# Substitutions in a minibinder against a DSBA-like protein

The starting design is a 63-residue minibinder that rests two helices and their connecting loop against a DSBA-like thioredoxin domain-containing protein from Betaproteobacteria.

Starting design: SKKKQELLQQFKYFYDVQYAHLGPFAEESDIDDDDEEGKENYQMFKSIMAKKYKELIEAIEKL

Target: MLHLLFDPLCGWCYGAAPALAALKAHTNLKWQLHPTGLFSHPQTMNAEMANYFWSNDQRIAQMTGQEFSQAYKNHILADLNTPFDSSASTLAYYLISQAVPEQTIDVLHRVQQLRYAKGTQDTVAFLELATEFGLDAEQFAKDFAAGWPKELHAITQKAQALMQDNGLRGVPTLLLQLPLSPASGENQVHKKQGRFSYGGDQFTVVPSALMYQDPQDLIDFVAKQ

Co-folded model of the target and the binder:
């Protein structure tokens, strides 16, 4: 099983989308996506932050080919009155993904594209996206307006605890849950070379650089585990 | 106190965001010596975070 720890406002998470899509297309492994809530609180924007984000996004585009549009620059980054806050996009991701649990990578990428390609973070855009995935518009609007349910708070708290307990830093983080070893009576593996044990399961941390280069390198790494 | 816990969460936030924003360039040693744009981008981030950290420390001192 593959586990992705992410935040919808993380540019490097968006940069990883082509490699993650390629990996999904070339493996039978199941996926679990874990919103971390890392950016799910308001941070005041200013011109210095906007300039940094654009500069950093151009580096991501150069490495990955992902689009950071002029609309994103002009309508999102230049809007210094709207806080940097992933709460709404995380909620939209969660509500849509609950309805289509086998399409979660596609849901995440479409949510990211609203920001980075279409240059919007409007509630109407999330509602339209939900209907494209087959959700009822009225019900989505009600659920979205209600804010984060307890389940989403618990999911993000659990993701942050996982990261803290195992020394995992930042997003995106891609984990491979390993099959139980028939020869191991111990459920704990020493933290060497990106492996750890947690909650009776064994995990390999996928090197983050593999998400930003030829997707075949990521595919080959996962196949060799 | 509730205010103290909010400020402690802000410290955790500063630590966690470096790796999310800087990605594979999260350490200065990850940036090639001839990558002047990469060095500038890293210094822009660190300057922003230093200002935010200073604001947080000043807020704690007023408790």
């Amino acid at each position: 099983m593959l586990h992705l720890l992410f935040d919808p406002l993380c540019g490097w998470c968006y940069g990883a989308a082509p490699a993650l899509a390629a990996l999904k297309a070339h493996t039978n492994l199941k996926w679990q996506l874990h919103p971390t809530g890392l950016f799910s609180h308001p941070q005041t924007m200013n011109a210095e932050m906007a300039n940094y984000f654009w500069s950093n996004d151009q580096r991501i585009a150069q490495m990955t080919g992902q689009e950071f549009s002029q609309a994103y620059k002009n309508h999102i980054l230049a809007d210094l009155n709207t806080p940097f806050d992933s709460s709404a996009s995380t909620l939209a991701y969660y509500l849509i993904s609950q309805a289509v649990p086998e399409q979660t990578i596609d849901v995440l990428h479409r949510v990211q594209q609203l920001r980075y390609a279409k240059g919007t973070q409007d509630t109407v855009a999330f509602l339209e996206l939900a209907t494209e995935f087959g959700l009822d518009a009225e019900q989505f609007a009600k659920d979205f307006a209600a804010g984060w349910p307890k389940e989403l708070h618990a999911i993000t708290q659990k993701a942050q605890a996982l990261m803290q307990d195992n020394g995992l830093r930042g997003v995106p983080t891609l984990l491979l849950q390993l099959p139980l070893s028939p020869a191991s009576g111990e459920n704990q593996v020493h933290k060497k070379q990106g492996r750890f044990s947690y909650g009776g399961d064994q995990f390999t941390v996928v090197p983050s650089a593999l998400m930003y280069q030829d997707p075949q390198d990521l595919i080959d790494f996962v196949a060799k585990q | 106190s509730k205010k103290k816990q909010e400020l402690l969460q802000q410290f955790k936030y500063f630590y966690d965001v470096q790796y999310a924003h800087l990605g594979p360039f999260a350490e200065e040693s990850d940036i090639d010596d001839d990558d002047e744009e990469g060095k500038e981008n890293y210094q822009m981030f660190k300057s922003i975070m230093a200002k935010k950290y200073k604001e947080l420390i000043e807020a704690i001192e007023k408790l």

The binder's first helix sets His21 among the target's aromatic Phe39, Tyr52, Phe53 and Phe84. Its loop lays Pro24 and Phe25 against target Trp12, and its second helix follows the target helix bearing Glu48, Tyr52 and Arg59.

All structures and outcomes here are computed, not measured. Each step modifies the reference, meaning the best design so far. Substitutions are always in the binder.

## Step 1: Proline 24 to alanine

Pro24, in the loop, rests against target Trp12 and Tyr212. Is the alanine variant a tighter or a looser binder than the reference?

Prediction: Much looser. The binder can no longer be placed reliably. Proline's ring may both shape the loop and fit the aromatic surface.

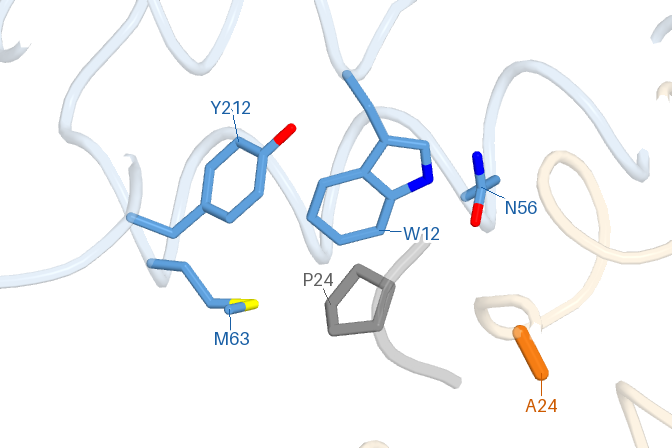
Proline 24 (gray) to alanine (orange), overlaid on the reference pose, with target Trp12 and Tyr212 in blue. In every panel, a dashed line is a polar contact in that particular model; some don't hold up in repeat predictions, and the text doesn't count them.

## Step 2: Proline 24 to lysine

A long, charged side chain replaces the same ring beside target Trp12 and Tyr212. Is this affinity-enhancing, affinity-reducing or neutral?

Prediction: Strongly affinity-reducing. Again the pose is uncertain, suggesting that extra length cannot stand in for proline's shape.

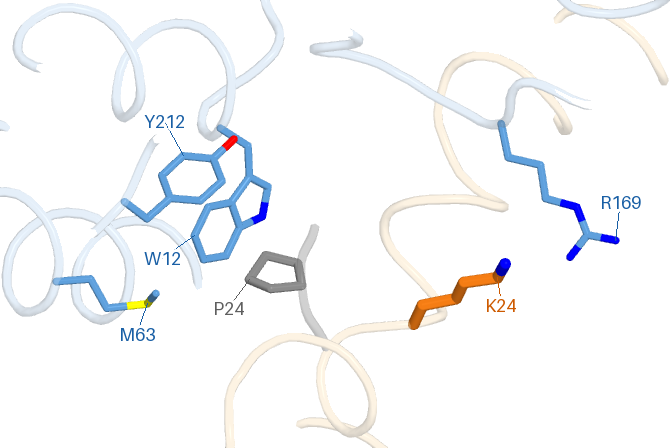
Proline 24 to lysine, overlaid on the reference pose near target Trp12 and Tyr212.

## Step 3: Phenylalanine 45 to leucine

Phe45, in the second helix, leans on target Tyr52. Is leucine better, worse or a tie?

Prediction: Far better, and this becomes the reference. Leu45 still touches target Tyr52. Binder Tyr13 gains a hydrogen bond to the backbone of target His41, and binder Phe14 reaches target Gln43 and Met49, although binder His21 loses some contacts. The smaller side chain may let the first helix settle differently.

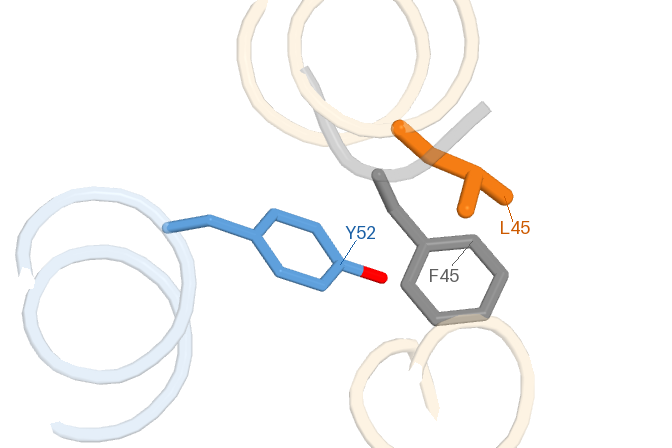
Phenylalanine 45 to leucine beside target Tyr52.

## Step 4: Tyrosine 13 to asparagine

Tyr13, in the first helix, hydrogen-bonds to the backbone of target Leu38, Phe39 and His41, and lies against the last two. True or false: asparagine changes binding very little?

Prediction: False; binding improves, and Asn13 is kept. It touches target His41 and makes a backbone hydrogen bond with target Gln43, while binder Val17 reaches target Phe53. A compact polar residue may fit this target loop more comfortably.

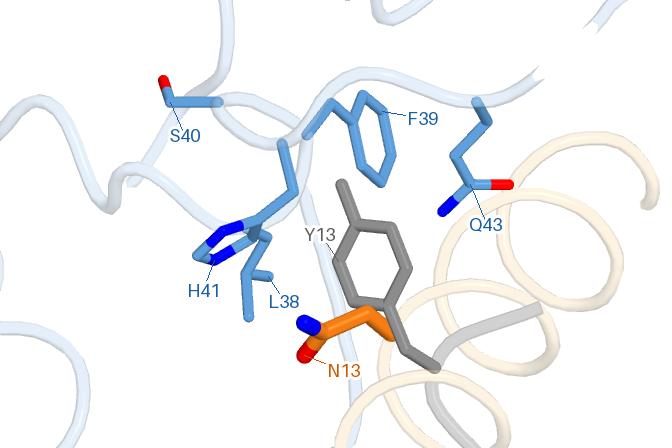
Tyrosine 13 to asparagine near target Phe39, His41 and Gln43.

## Step 5: Histidine 21 to isoleucine, glycine 23 to isoleucine, lysine 51 to arginine

His21 nestles among target Tyr52, Phe53, Asn56 and Phe84. Binder Gly23 grazes target Trp12, and binder Lys51 forms a salt bridge with target Glu48. Does the variant gain or lose affinity?

Prediction: It loses a great deal. No dependable pose emerges. Branched side chains could crowd the end of the first helix, but no single substitution can be blamed.

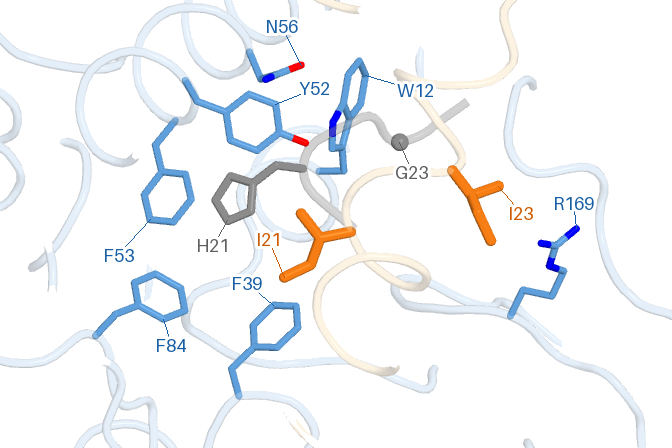
Histidine 21 and glycine 23 to isoleucine, overlaid on the reference pose near target Trp12 and Tyr52.

## Step 6: Histidine 21 to methionine, leucine 45 to isoleucine, serine 47 to arginine

His21 occupies the aromatic cluster, Leu45 touches target Tyr52, and Ser47 hydrogen-bonds to target Glu48. How does replacing all three change binding?

Prediction: It erodes binding. Met21 stays in the cluster but misses target Phe84, Ile45 retains target Tyr52, and Arg47 finds no lasting partner. Binder Phe14 also loses its contacts. Any of these losses could contribute.

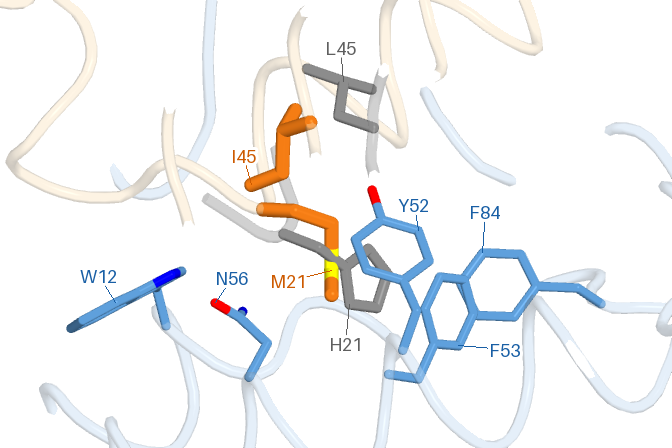
Histidine 21 to methionine and leucine 45 to isoleucine around target Tyr52 and Phe84.

## Step 7: Phenylalanine 14 to serine, valine 17 to tryptophan, histidine 21 to methionine

Along the first helix, Phe14 covers target Gln43 and Met49, while binder Val17 and His21 share the aromatic cluster. Is the variant tighter or looser?

Prediction: Much looser. Trp17 and Met21 both engage the cluster, but Ser14 makes no consistent contact, and Asn13 loses its hydrogen bond with target Gln43. Redistributing bulk may disturb how the helix sits.

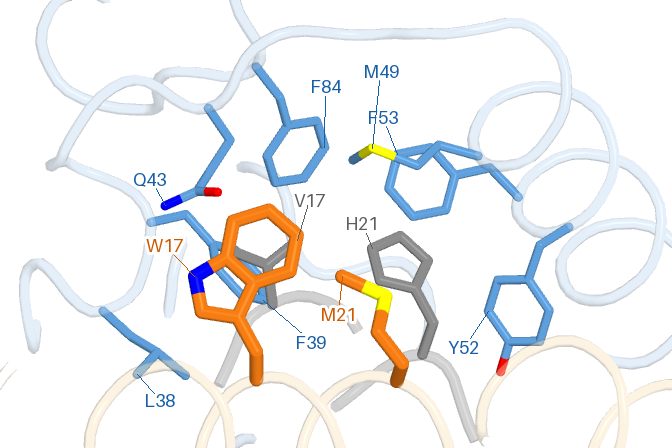
Valine 17 to tryptophan and histidine 21 to methionine among target Phe39, Tyr52 and Phe84.

## Step 8: Aspartate 35 to glutamine

Asp35, in the loop, forms a salt bridge with target Arg59. Is glutamine affinity-enhancing, affinity-reducing or neutral?

Prediction: Affinity-reducing. Gln35 hydrogen-bonds to the same arginine, but a neutral amide probably cannot replace the attraction between opposite charges.

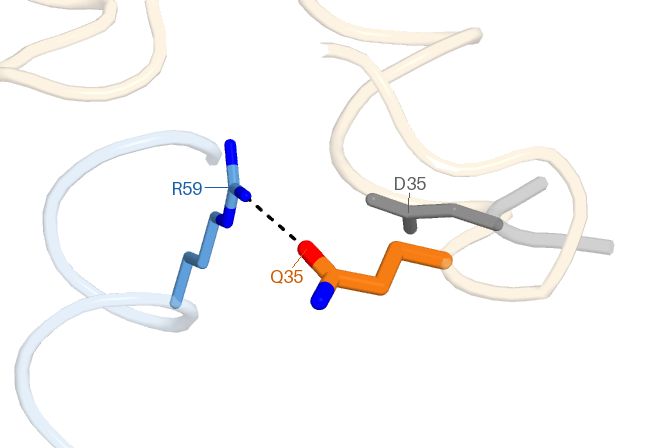
Aspartate 35 to glutamine beside target Arg59.

## Step 9: Glutamate 37 to serine

Glu37, in the second helix, lies against target Arg59. Is serine better, worse or a tie?

Prediction: Worse. Ser37 gains a hydrogen bond to that arginine but removes a nearby negative charge. As in step 8, charge seems to matter more.

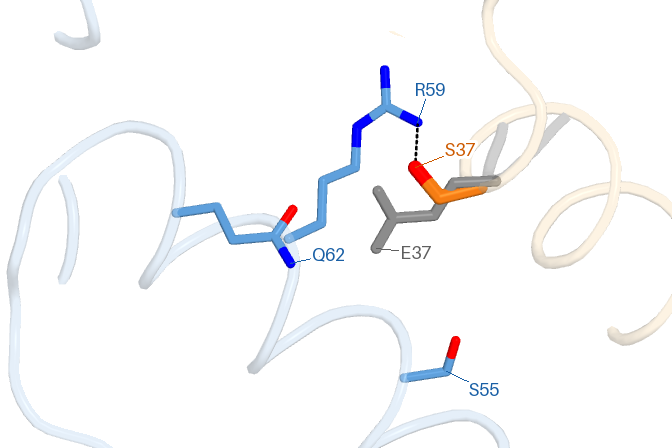
Glutamate 37 to serine near target Ser55, Arg59 and Gln62.

## Step 10: Aspartate 16 to threonine, tyrosine 19 to arginine, leucine 45 to phenylalanine

In the first helix, Asp16 brushes target Leu38 and Phe39, and binder Tyr19 skims target Tyr52 and Arg169. Binder Leu45 rests on target Tyr52. True or false: together these substitutions change binding very little?

Prediction: False; binding improves, and all three carry forward. Thr16 settles against target Leu38, plausibly helped by its methyl group. The restored Phe45 touches target Tyr52, while Arg19 sits near target Arg169, a normally repulsive pairing. Individual effects are unresolved, so this does not show that phenylalanine now beats leucine.

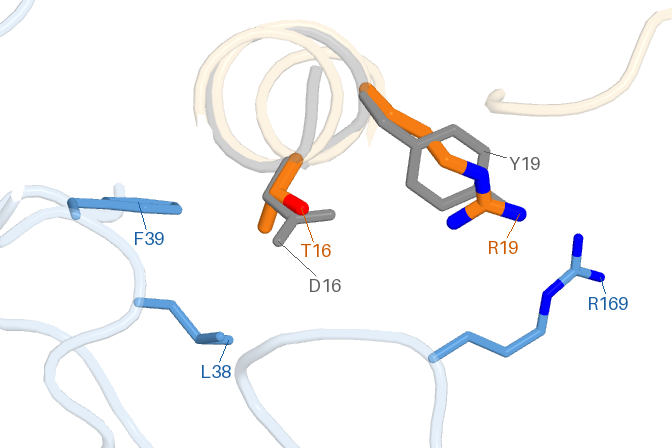
Aspartate 16 to threonine and tyrosine 19 to arginine near target Leu38, Phe39 and Arg169.

## Step 11: Arginine 19 to glutamate

This reverses the binder's charge next to target Arg169. Does the variant gain or lose affinity?

Prediction: It loses affinity sharply. Glu19 touches target Arg169 and hydrogen-bonds to target Ser208. These seemingly favorable contacts do not explain the result.

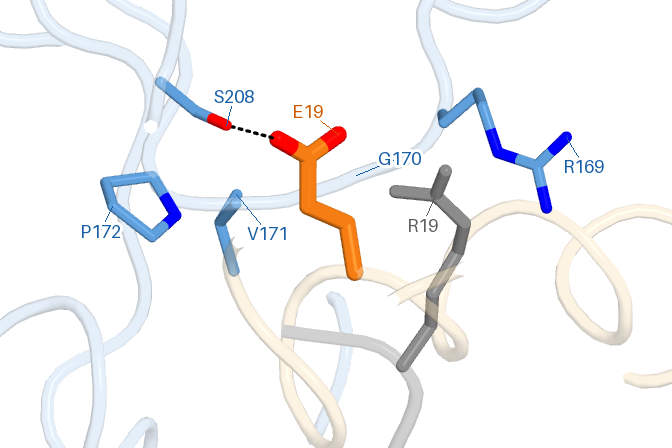
Arginine 19 to glutamate near target Arg169 and Ser208, with the reference overlaid on the new pose.

## Step 12: Threonine 16 to phenylalanine

Thr16 sits against target Leu38. How does a large aromatic ring here change binding?

Prediction: It leaves binding about as is, and Thr16 stays. Phe16 only grazes target Phe39, so the contact with target Leu38 appears dispensable.

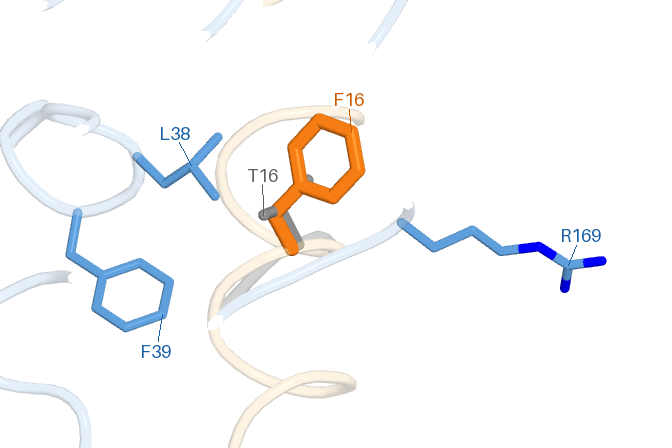
Threonine 16 to phenylalanine near target Leu38 and Phe39.

## Step 13: Glutamine 18 to isoleucine, arginine 19 to lysine, asparagine 41 to isoleucine

Gln18 makes a backbone hydrogen bond with target Tyr52, Arg19 neighbors target Arg169, and Asn41 hydrogen-bonds to target Ser55 and Asn56. Is the variant tighter or looser?

Prediction: Neither; affinity roughly matches the reference, which is retained. Ile18 adds packing against target Met49, Tyr52 and Phe53. Binder Lys19 has no stable contact, and Ile41 loses the hydrogen bonds while touching target Tyr52 and Ser55. Gains and losses may cancel, or each may be small.

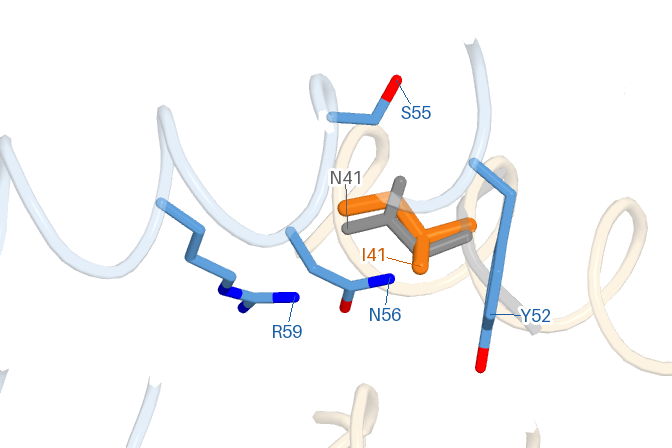
Asparagine 41 to isoleucine near target Tyr52, Ser55 and Asn56.

## Step 14: Proline 24 to leucine

Pro24 still rests against target Trp12 and Tyr212. Is leucine affinity-enhancing, affinity-reducing or neutral?

Prediction: Strongly affinity-reducing. Leu24 holds neither contact. Taken with alanine and lysine, this suggests that proline's rigid geometry matters beyond its nonpolar character.

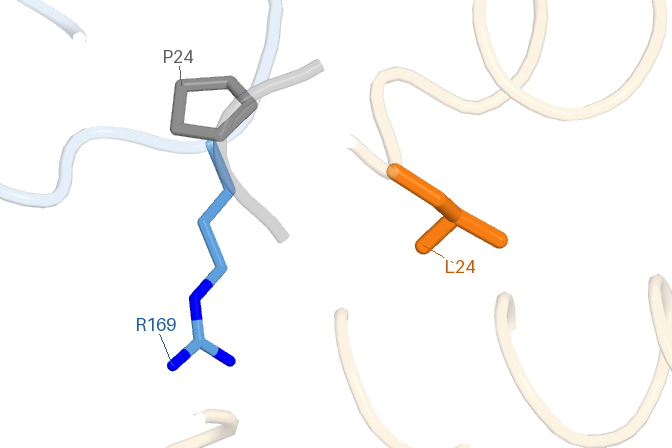
Proline 24 to leucine with target Arg169, the reference overlaid on the new pose.

## Step 15: Arginine 19 to tryptophan, phenylalanine 25 to valine, phenylalanine 45 to valine

Phe25, in the loop, spans target Trp12, Arg59 and Met63. Binder Arg19 lies near target Arg169, and binder Phe45 on target Tyr52. Is the variant better, worse or a tie?

Prediction: Far worse. Val45 keeps its partner, but neither Trp19 nor Val25 engages the target consistently. Losing the broad Phe25 ring is a plausible cause, though it is not tested alone.

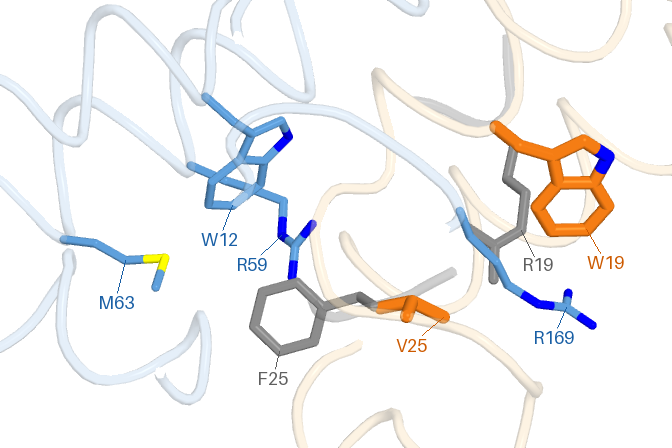
Phenylalanine 25 to valine and arginine 19 to tryptophan near target Trp12, Met63 and Arg169.

## Step 16: Glutamine 18 to methionine

Gln18, in the first helix, meets target Tyr52 through a backbone hydrogen bond. True or false: methionine changes binding very little?

Prediction: True, and the reference stands. Met18 keeps that bond and adds packing against target Met49, Tyr52 and Phe53, while binder Ile48 loses target Met49. As in step 13, added nonpolar contact here comes with no clear benefit.

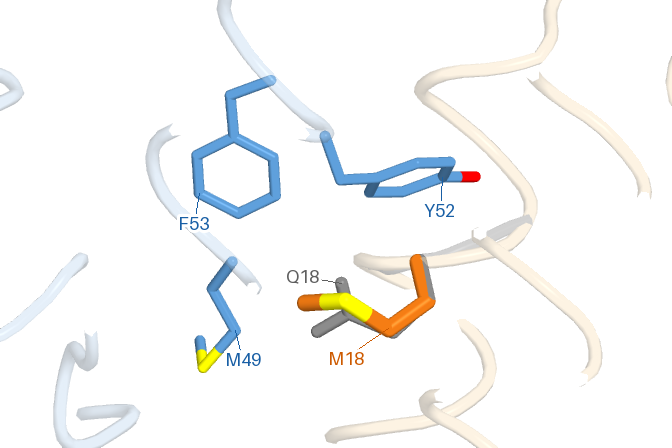
Glutamine 18 to methionine beside target Met49, Tyr52 and Phe53.

## The resulting design and what the target wants

The best design comes from step 10: SKKKQELLQQFKNFYTVQRAHLGPFAEESDIDDDDEEGKENYQMFKSIMAKKYKELIEAIEKL

It is predicted to bind far better than the start and carries tyrosine 13 to asparagine, aspartate 16 to threonine and tyrosine 19 to arginine. Position 45 has returned to phenylalanine.

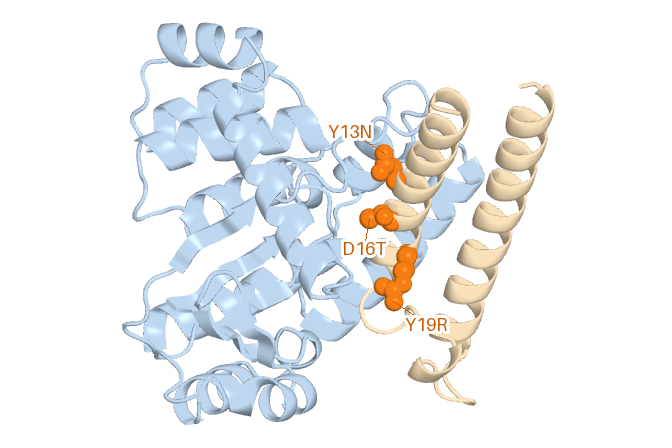
The final complex, with the target pale blue, the binder pale orange, and binder Asn13, Thr16 and Arg19 as orange spheres.

The predictions favor a binder loop with rigid Pro24 against target Trp12 and Tyr212, and acidic residues at binder positions 35 and 37 beside target Arg59. Combined substitutions suggest, less firmly, keeping the binder's aromatic Phe14 and Phe25, with Val17 and His21 in the target's aromatic cluster.

Binder position 13 favors compact, polar asparagine over tyrosine. Position 45 accommodates leucine or phenylalanine against target Tyr52, with leucine well ahead in the only isolated comparison. Positions 16 and 18 tolerate nonpolar replacements without clear gain.

The predictions argue against replacing binder Pro24, neutralizing either acid near target Arg59, or putting glutamate at binder position 19, however inviting the charge on target Arg169 looks.